# Editing an antibody against a RelE/ParE family toxin

The target is a RelE/ParE family toxin from a type II toxin-antitoxin system in a Terriglobia bacterium. The site is mostly helical, with exposed hydrophobic side chains among charged ones and strands and loops along its edges.

Target sequence: MSRYSVSPQAVDDLFEIWRLIARDDEEVADRVESEFYELFDTLGRMPGLGHQRSDLTRNKVLFFPLYSYLIVYQPGVNPIRIVTIIHGRRNVKRVLKERL

Starting antibody Fv: VH: EVQLQESGPSLVKPSQTLSLTCSVTGDTITIALWSWIRKFPGNKLEYMGYITYNGYKQYHPSLKSRISITRDTSKNQYYLQLNSVTTEDTATYYCASLQLDVWGAGTTVTVSS VL: DIVLTQSPATLSVTPGDSVSLSCRASQSIGTILHWYQQKSHESPRLLIKYASELISGIPSRFSGSGSGTDFTLSINSVETEDFGMYFCQQSKDDVLTFGGGTKLEIK

Computed backbone of the complex, before any changes:
Amino acid sequence: MSRYSVSPQAVDDLFEIWRLIARDDEEVADRVESEFYELFDTLGRMPGLGHQRSDLTRNKVLFFPLYSYLIVYQPGVNPIRIVTIIHGRRNVKRVLKERL
Amino acid sequence: EVQLQESGPSLVKPSQTLSLTCSVTGDTITIALWSWIRKFPGNKLEYMGYITYNGYKQYHPSLKSRISITRDTSKNQYYLQLNSVTTEDTATYYCASLQLDVWGAGTTVTVSS
Amino acid sequence: DIVLTQSPATLSVTPGDSVSLSCRASQSIGTILHWYQQKSHESPRLLIKYASELISGIPSRFSGSGSGTDFTLSINSVETEDFGMYFCQQSKDDVLTFGGGTKLEIK
Repeated sequence: MSRYSVSPQAVDDLFEIWRLIARDDEEVADRVESEFYELFDTLGRMPGLGHQRSDLTRNKVLFFPLYSYLIVYQPGVNPIRIVTIIHGRRNVKRVLKERL
Repeated sequence: EVQLQESGPSLVKPSQTLSLTCSVTGDTITIALWSWIRKFPGNKLEYMGYITYNGYKQYHPSLKSRISITRDTSKNQYYLQLNSVTTEDTATYYCASLQLDVWGAGTTVTVSS
Repeated sequence: DIVLTQSPATLSVTPGDSVSLSCRASQSIGTILHWYQQKSHESPRLLIKYASELISGIPSRFSGSGSGTDFTLSINSVETEDFGMYFCQQSKDDVLTFGGGTKLEIK
């Protein structure tokens, strides 16, 4: 059994992140993608690692940073669910209203 | 750059199991929901389910009792198994990733005595 | 699961007409609604993602609008290559679903 699931929206986010990095260097893009998956596995093993941000949402999600990105996941389901990945420069609160 | 191709039988008898293979070629298999979708006579599409690279699966509830989607990462393939088929399972079956907008050409499977 | 209802089932038009295709969701899906085209003997292709984002390479006569439960695909000045099936598809839920389709055919 997998330790995490990735929502359709988060798959779109990963592809966009990969594509943007790959413009400059495909090997770096692949490495960053692998780092996201390794982190998802870690969050699946230890769902409580992320932080609450009640200032951003009332939904029962936690947040964990990787590079300039913010991983948003549901820790209270089995497996945990990666909901979306948001670039930190975006209006995170607005994006979450559309995604959650 | 990513390409998908379905393979398997074109004719299956009622009550048997339909087994299809999707072969994935190109750069990467990891950024996708690796899906099976079918098109019925009369042009209706049904999203049957998906598997992720780490093995997580989601199935349409109407198929949950008889569908299985599996993968073999060493062969870069994923599979559909649909048990206890009836003539109502006659369709063109696609492997696809909607997020990448990559589709196989489709394979028509007829369920008939 | 989220049910998508497309109307009309068939739309018969003359090239040059402008048309609108409707998709209604059984519950709010925000803007997480995509539009596909399938021509005879072809695999489907994506036209619009997230209700209104036109895919690169798709002609600008295609546009999408809507949010919540009501969505529209518009084709301004239909061309002969536009005839075929059109499907909406939602990815708000982990159980992905298609609408029943609208057939765009020559009058």

Residues are numbered sequentially along each chain, not by an antibody scheme. All structures and outcomes here are computed, not measured. Each mutant is built on and compared with the best design so far, the incumbent.

## 1. Heavy-chain Y53D and light-chain D94E

Heavy-chain Tyr53 rests against target Tyr37, and light-chain Asp94 forms a salt bridge with target Arg81. Predicted binding is diminished by this pair of edits.

Glu94 keeps the salt bridge, but Asp53 only grazes Tyr37, and heavy-chain Ile31 loses target Phe15 and Trp18. Lost hydrophobic packing is a plausible cause, though neither edit is tested alone.

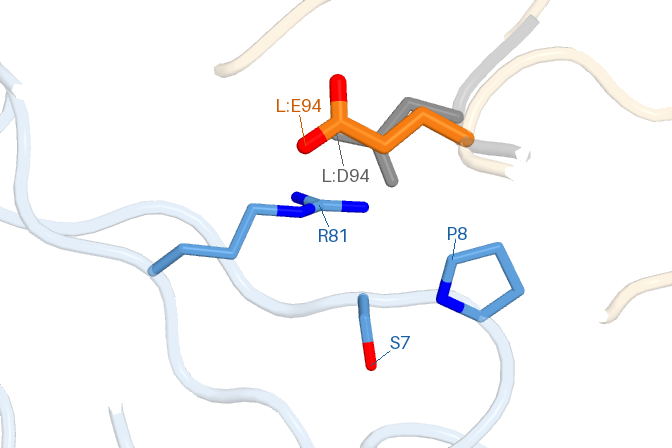
Light-chain D94E near target Pro8 and Arg81, with the old side chain gray, the new one orange and target residues blue. These views use one predicted model apiece and draw its polar contacts as dashes; the text goes by what most predictions agree on, which may be fewer bonds.

## 2. Heavy-chain N54F

Asn54, in CDR-H2, hydrogen-bonds to target Ser2 and the backbone of Tyr4, and also packs against Tyr4. According to the prediction, N54F makes the binder far worse at holding the target.

No reliable pose emerges. Phenylalanine's ring cannot replace those hydrogen bonds, which may explain the loss.

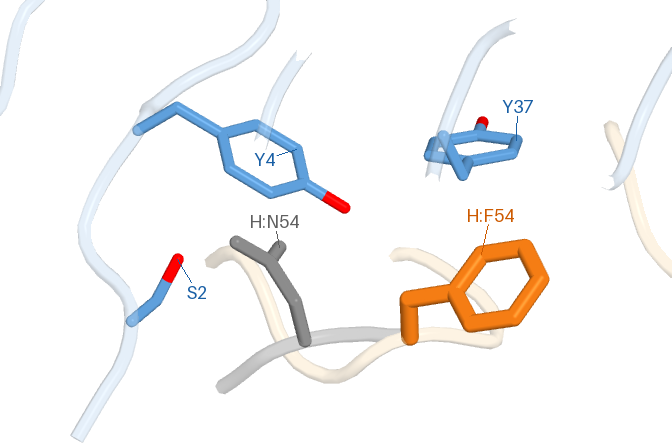
Heavy-chain N54F with target Ser2, Tyr4 and Tyr37.

## 3. Heavy-chain Y53L/N54K

These edits replace the ring against target Tyr37 and the amide bonded to target Ser2 and Tyr4. The modelled interaction with the target suffers.

Leu53 makes no lasting contact, and Lys54 lies against Tyr37 instead of its old partners. Heavy-chain Thr30 also loses its hydrogen bonds to target Glu33 and Tyr37. New contacts elsewhere apparently do not compensate.

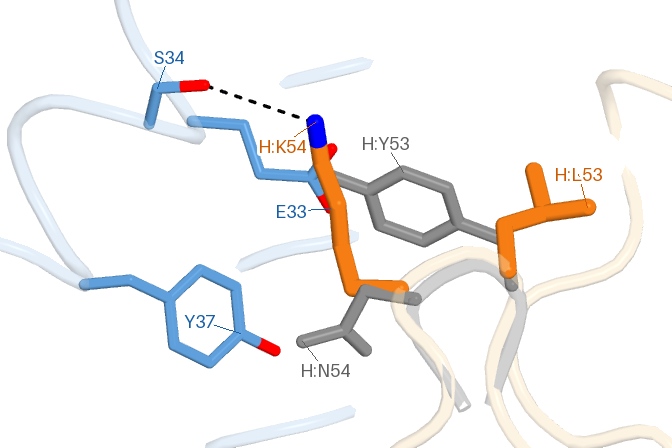
Heavy-chain Y53L/N54K near target Glu33 and Tyr37, with the old binder laid onto the new pose.

## 4. Heavy-chain Y56G

Tyr56, in CDR-H2, packs against target Ser5. Computed binding is enhanced by the edit, and Y56G joins the incumbent.

Gly56 has no stable contact, but heavy-chain Ile29 now reaches target Phe15 and Trp18, while Thr30 and Asn54 give up some contact. Removing the ring may let the loops settle better on the hydrophobic patch.

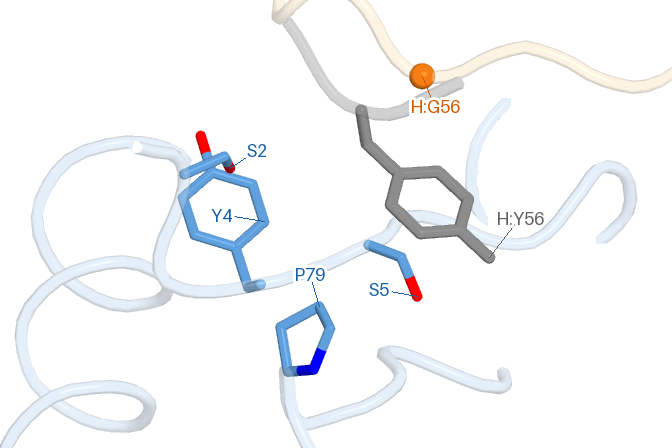
Heavy-chain Y56G with target Tyr4, Ser5 and Pro79.

## 5. Light-chain I29H/S91I

Ile29 has no persistent target contact, and Ser91 only brushes target Pro8, Gln9 and Asp12. The prediction is that this pair makes the binder far worse at holding the target.

The mutant has no dependable pose. Isoleucine may crowd the interface, or histidine may disturb CDR-L1, but the two effects cannot be separated.

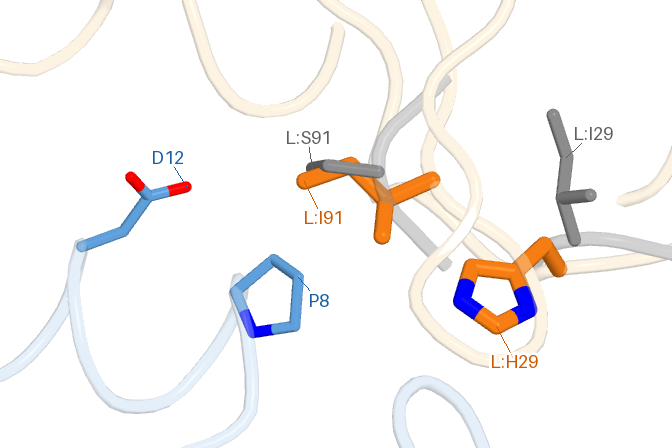
Light-chain I29H/S91I with target Pro8 and Asp12.

## 6. Heavy-chain Q99R

Gln99, in CDR-H3, packs against target Val11 and Asp12 and hydrogen-bonds to Asp12. The predicted interaction is essentially unaffected, so Gln99 stays.

Arg99 touches Asp12 without forming a salt bridge. A nearby opposite charge is no guarantee of a gain.

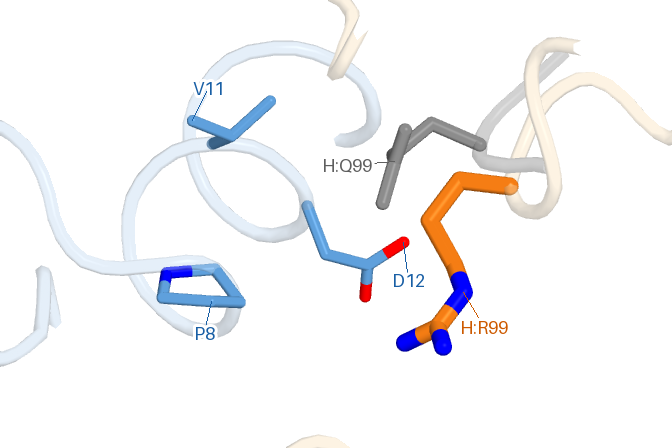
Heavy-chain Q99R with target Pro8, Val11 and Asp12.

## 7. Heavy-chain L33F

Leu33, in CDR-H1, sits against target Pro8 and Val11. Modelled binding is diminished by the edit.

Phe33 keeps both partners, but heavy-chain Tyr53 loses its packing on target Tyr4, and Asn54 its bond to that residue's backbone. The ring probably fits this spot less well than leucine.

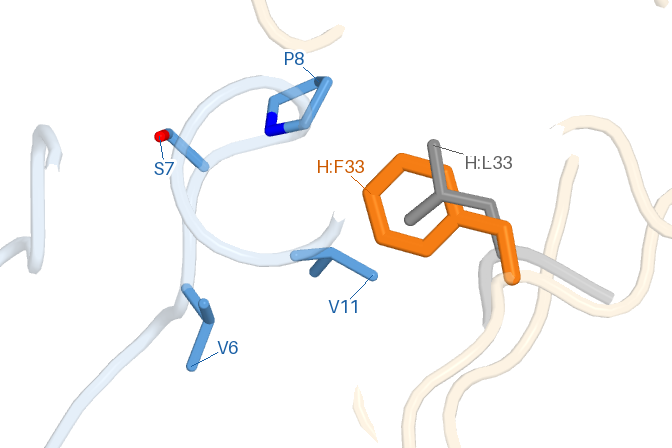
Heavy-chain L33F with target Val6, Pro8 and Val11.

## 8. Light-chain T31D

Thr31, in CDR-L1, hydrogen-bonds to target Glu98. T31D is predicted to leave the binder no better or worse at holding the target, and is not kept.

Asp31 gains a salt bridge with target Arg99 and bonds to Glu98 through backbone, but it also brings negative charge close to Glu98. Attraction and repulsion may roughly cancel.

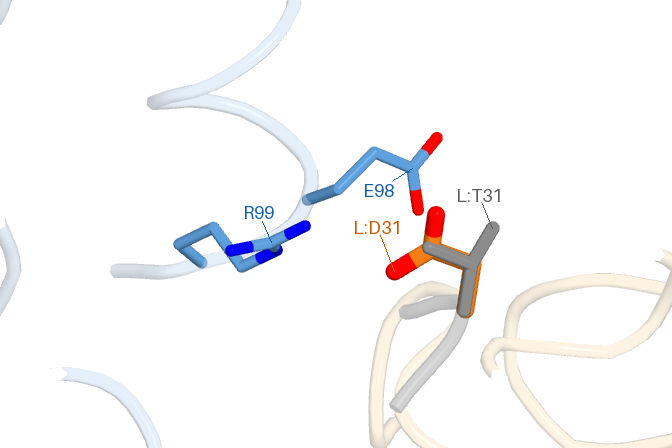
Light-chain T31D with target Glu98 and Arg99.

## 9. Light-chain Y50L

Tyr50, in CDR-L2, hydrogen-bonds to target Asp12. With leucine here, the computed interaction suffers.

Leu50 holds no regular contact, and light-chain Ile32 loses target Gln9. Tyrosine's reach and hydroxyl likely suit the acidic partner better.

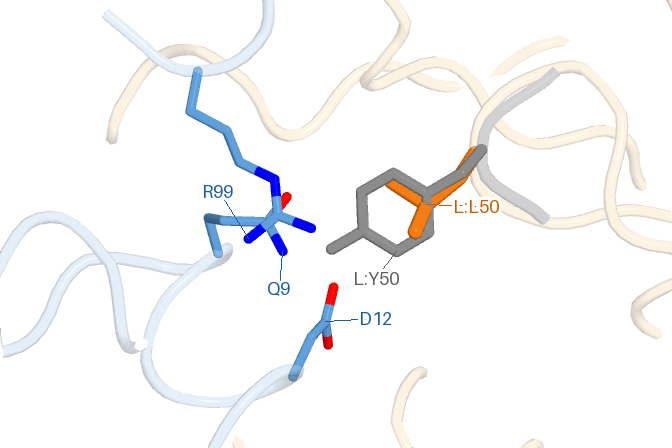
Light-chain Y50L with target Gln9, Asp12 and Arg99.

## 10. Heavy-chain N54G

In the incumbent, Asn54 still bonds to target Ser2 and the Tyr4 backbone. Predicted binding is diminished by the glycine.

Those bonds vanish, and heavy-chain Tyr53 lets go of Tyr4 too. Since a large and a tiny replacement both fare worse, the amide's hydrogen bonding seems to be what matters.

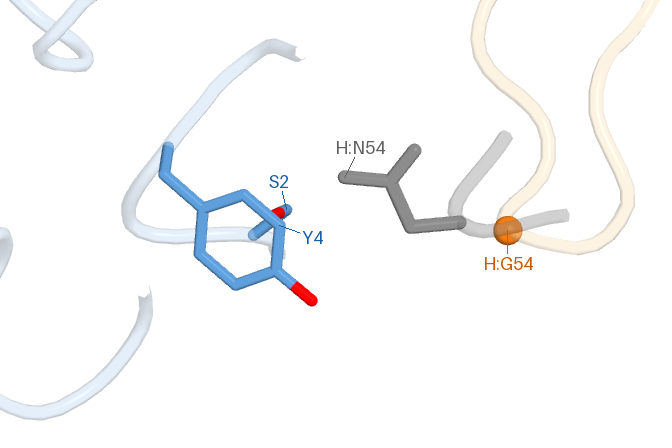
Heavy-chain N54G with target Ser2 and Tyr4.

## 11. Heavy-chain I29F

Ile29, in CDR-H1, packs against target Phe15 and Trp18. According to the prediction, I29F makes the binder about as good at holding the target, so Ile29 remains.

Phe29 touches the same rings. This spot appears to accept either hydrophobic shape without rewarding extra size.

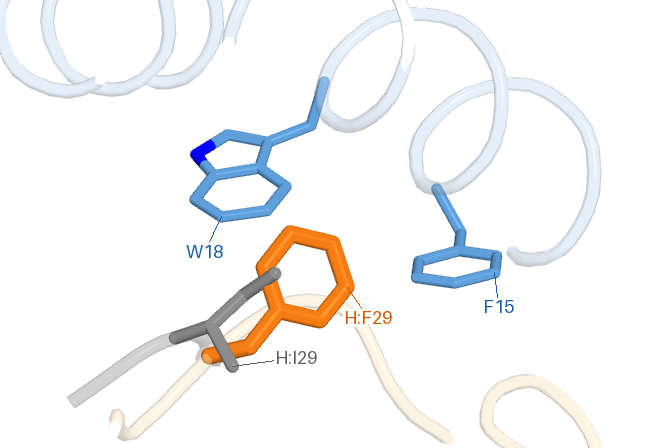
Heavy-chain I29F with target Phe15 and Trp18.

## 12. Heavy-chain T52Y and light-chain T31N

Heavy-chain Thr52 makes no consistent target contact, while light-chain Thr31 hydrogen-bonds to target Glu98. The modelled interaction benefits, and both edits are carried forward.

Tyr52 packs against target Val6 and Val11 and hydrogen-bonds to Tyr37, while Asn31 rests on Glu98. Tyrosine suits a hydrophobic surface with a polar group at its rim, but the pairing leaves each edit's share unknown.

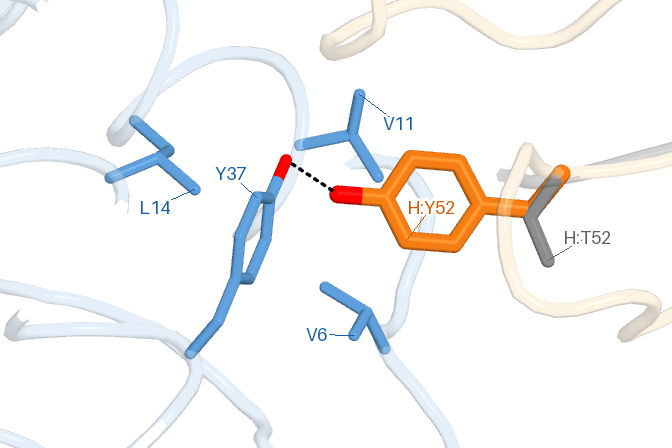
Heavy-chain T52Y with target Val6, Val11, Leu14 and Tyr37.

## 13. Light-chain N31H

The new Asn31 lies against target Glu98. Computed binding is largely unaffected by the edit, and the incumbent stands.

His31 adds hydrogen bonds to Glu98, while light-chain Ile32 loses target Arg99. Extra bonds may be worth little where water can compete for them.

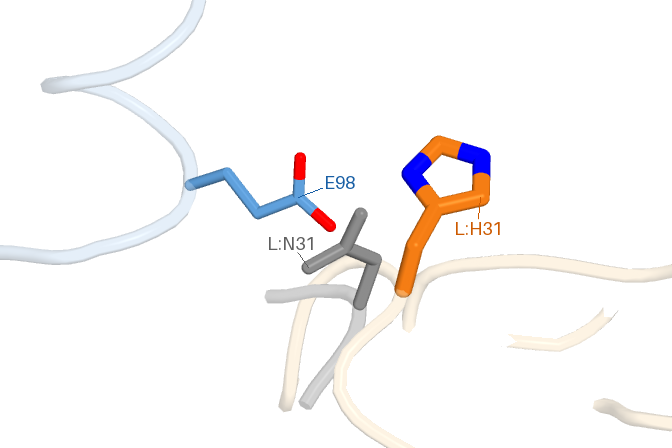
Light-chain N31H with target Glu98.

## 14. Heavy-chain L33G

Leu33 covers target Pro8 and Val11. The prediction is that L33G makes the binder far worse at holding the target.

Gly33 contacts neither, heavy-chain Ile31 loses target Val11 and Leu14, and Thr30 loses its bond to target Glu33. Heavy-chain Tyr50 reaches Val11, but apparently cannot replace leucine's support of this whole stretch.

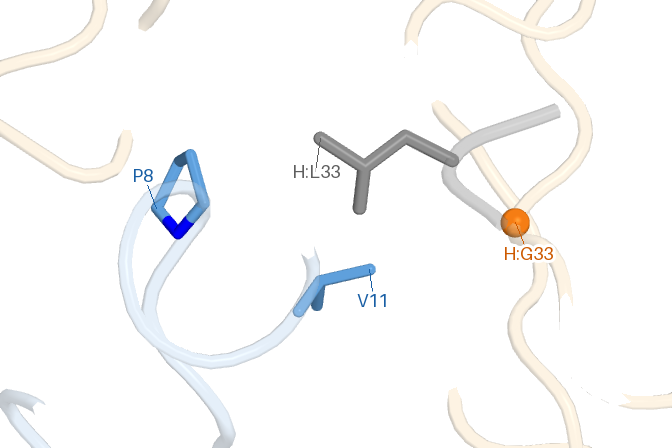
Heavy-chain L33G with target Pro8 and Val11.

## 15. Light-chain I32V

Ile32, in CDR-L1, packs against target Gln9 and Arg99. The predicted interaction benefits, and I32V enters the incumbent.

Val32 keeps Gln9 and drops Arg99. A shorter side chain may fit more easily, though the contacts do not explain the gain.

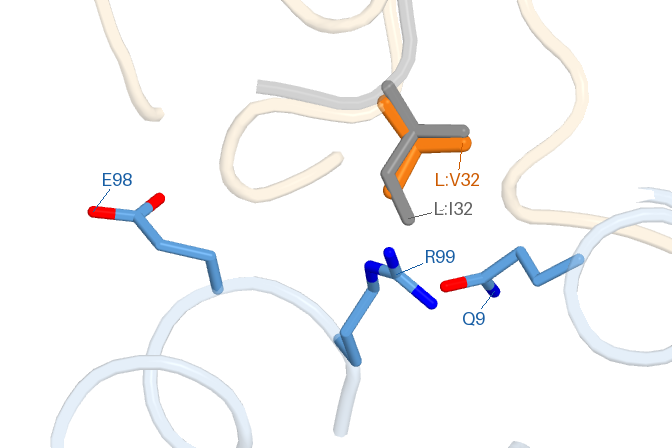
Light-chain I32V with target Gln9, Glu98 and Arg99.

## 16. Heavy-chain Y50R/Y53K

Tyr50 only skims target Pro8, and Tyr53 packs against target Tyr37. Modelled binding is greatly diminished by the pair.

Arg50 still hardly reaches Pro8, and Lys53 forms a salt bridge with target Glu33. The pose shifts, with heavy-chain Thr30 losing Glu33 and Ile31 losing target Val11 and Leu14. The salt bridge seems a poor trade for that packing, though either edit could be responsible.

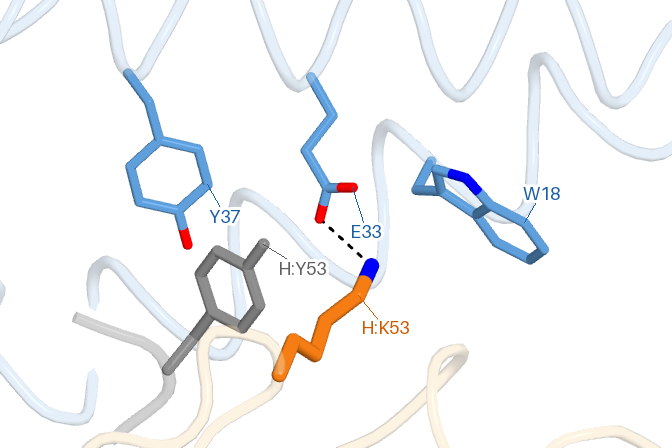
Heavy-chain Y53K with target Trp18, Glu33 and Tyr37.

## 17. Heavy-chain L33M and light-chain N31Y

Heavy-chain Leu33 contacts target Pro8 and Val11, and light-chain Asn31 packs against target Glu98 with a backbone hydrogen bond. According to the prediction, these edits make the binder far worse at holding the target.

Met33 and Tyr31 keep the packing, but the Glu98 bond goes and heavy-chain Ile31 loses Val11. Methionine may lack leucine's fit, yet neither edit is isolated, and these modest changes do not explain so large a drop.

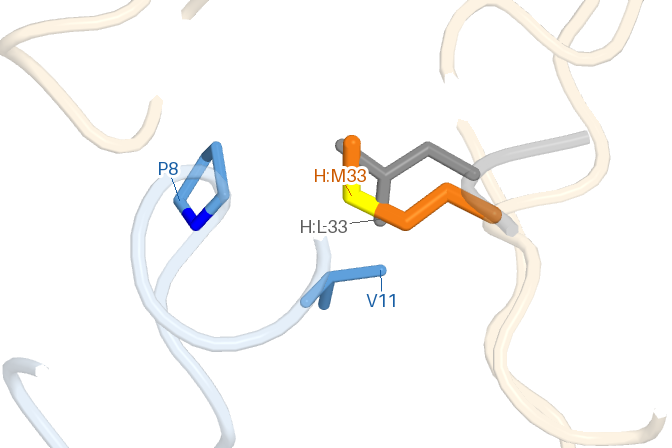
Heavy-chain L33M with target Pro8 and Val11.

## What this target wants from a binder

The best design is mutant 15, carrying heavy-chain T52Y/Y56G and light-chain T31N/I32V. Its predicted binding is far better than the start's, and its interface is modelled with confidence.

Final sequence: VH: EVQLQESGPSLVKPSQTLSLTCSVTGDTITIALWSWIRKFPGNKLEYMGYIYYNGGKQYHPSLKSRISITRDTSKNQYYLQLNSVTTEDTATYYCASLQLDVWGAGTTVTVSS VL: DIVLTQSPATLSVTPGDSVSLSCRASQSIGNVLHWYQQKSHESPRLLIKYASELISGIPSRFSGSGSGTDFTLSINSVETEDFGMYFCQQSKDDVLTFGGGTKLEIK

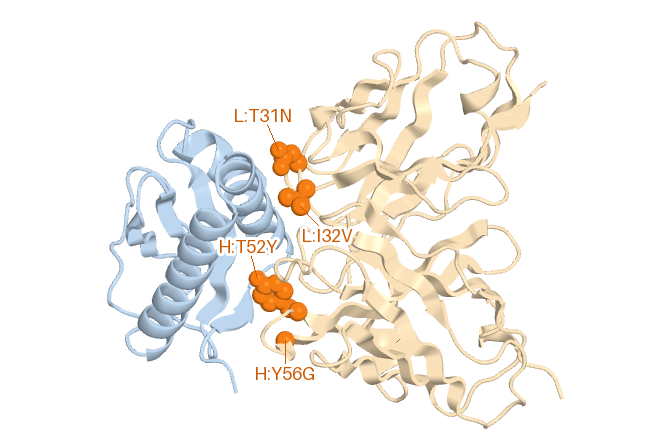
The final complex, with the target pale blue, the binder pale orange and side chains that differ from the start as orange spheres.

The predictions favor well-fitted hydrophobic cover for target Pro8, Val11, Leu14, Phe15 and Trp18. Heavy-chain Ile29, Ile31, Leu33 and Leu100 supply it. Leucine is preferred at 33, while 29 also accepts phenylalanine. Heavy-chain Tyr52 and Tyr53 engage target Tyr37, although both positions were only edited alongside others.

Around that core, the predictions favor heavy-chain Asn54 bonding to target Ser2 and Tyr4, and light-chain Tyr50 bonding to target Asp12. Light-chain Lys49 and Asp94 provide salt bridges to target Glu16 and Arg81. Smaller residues do better at heavy-chain 56 (glycine) and light-chain 32 (valine), and light-chain 31 tolerates several polar side chains.

The changes to avoid are resizing heavy-chain Leu33, removing the hydrogen-bonding groups of heavy-chain Asn54 or light-chain Tyr50, and trading hydrophobic packing for charge. No mutant that adds a salt bridge improves predicted binding.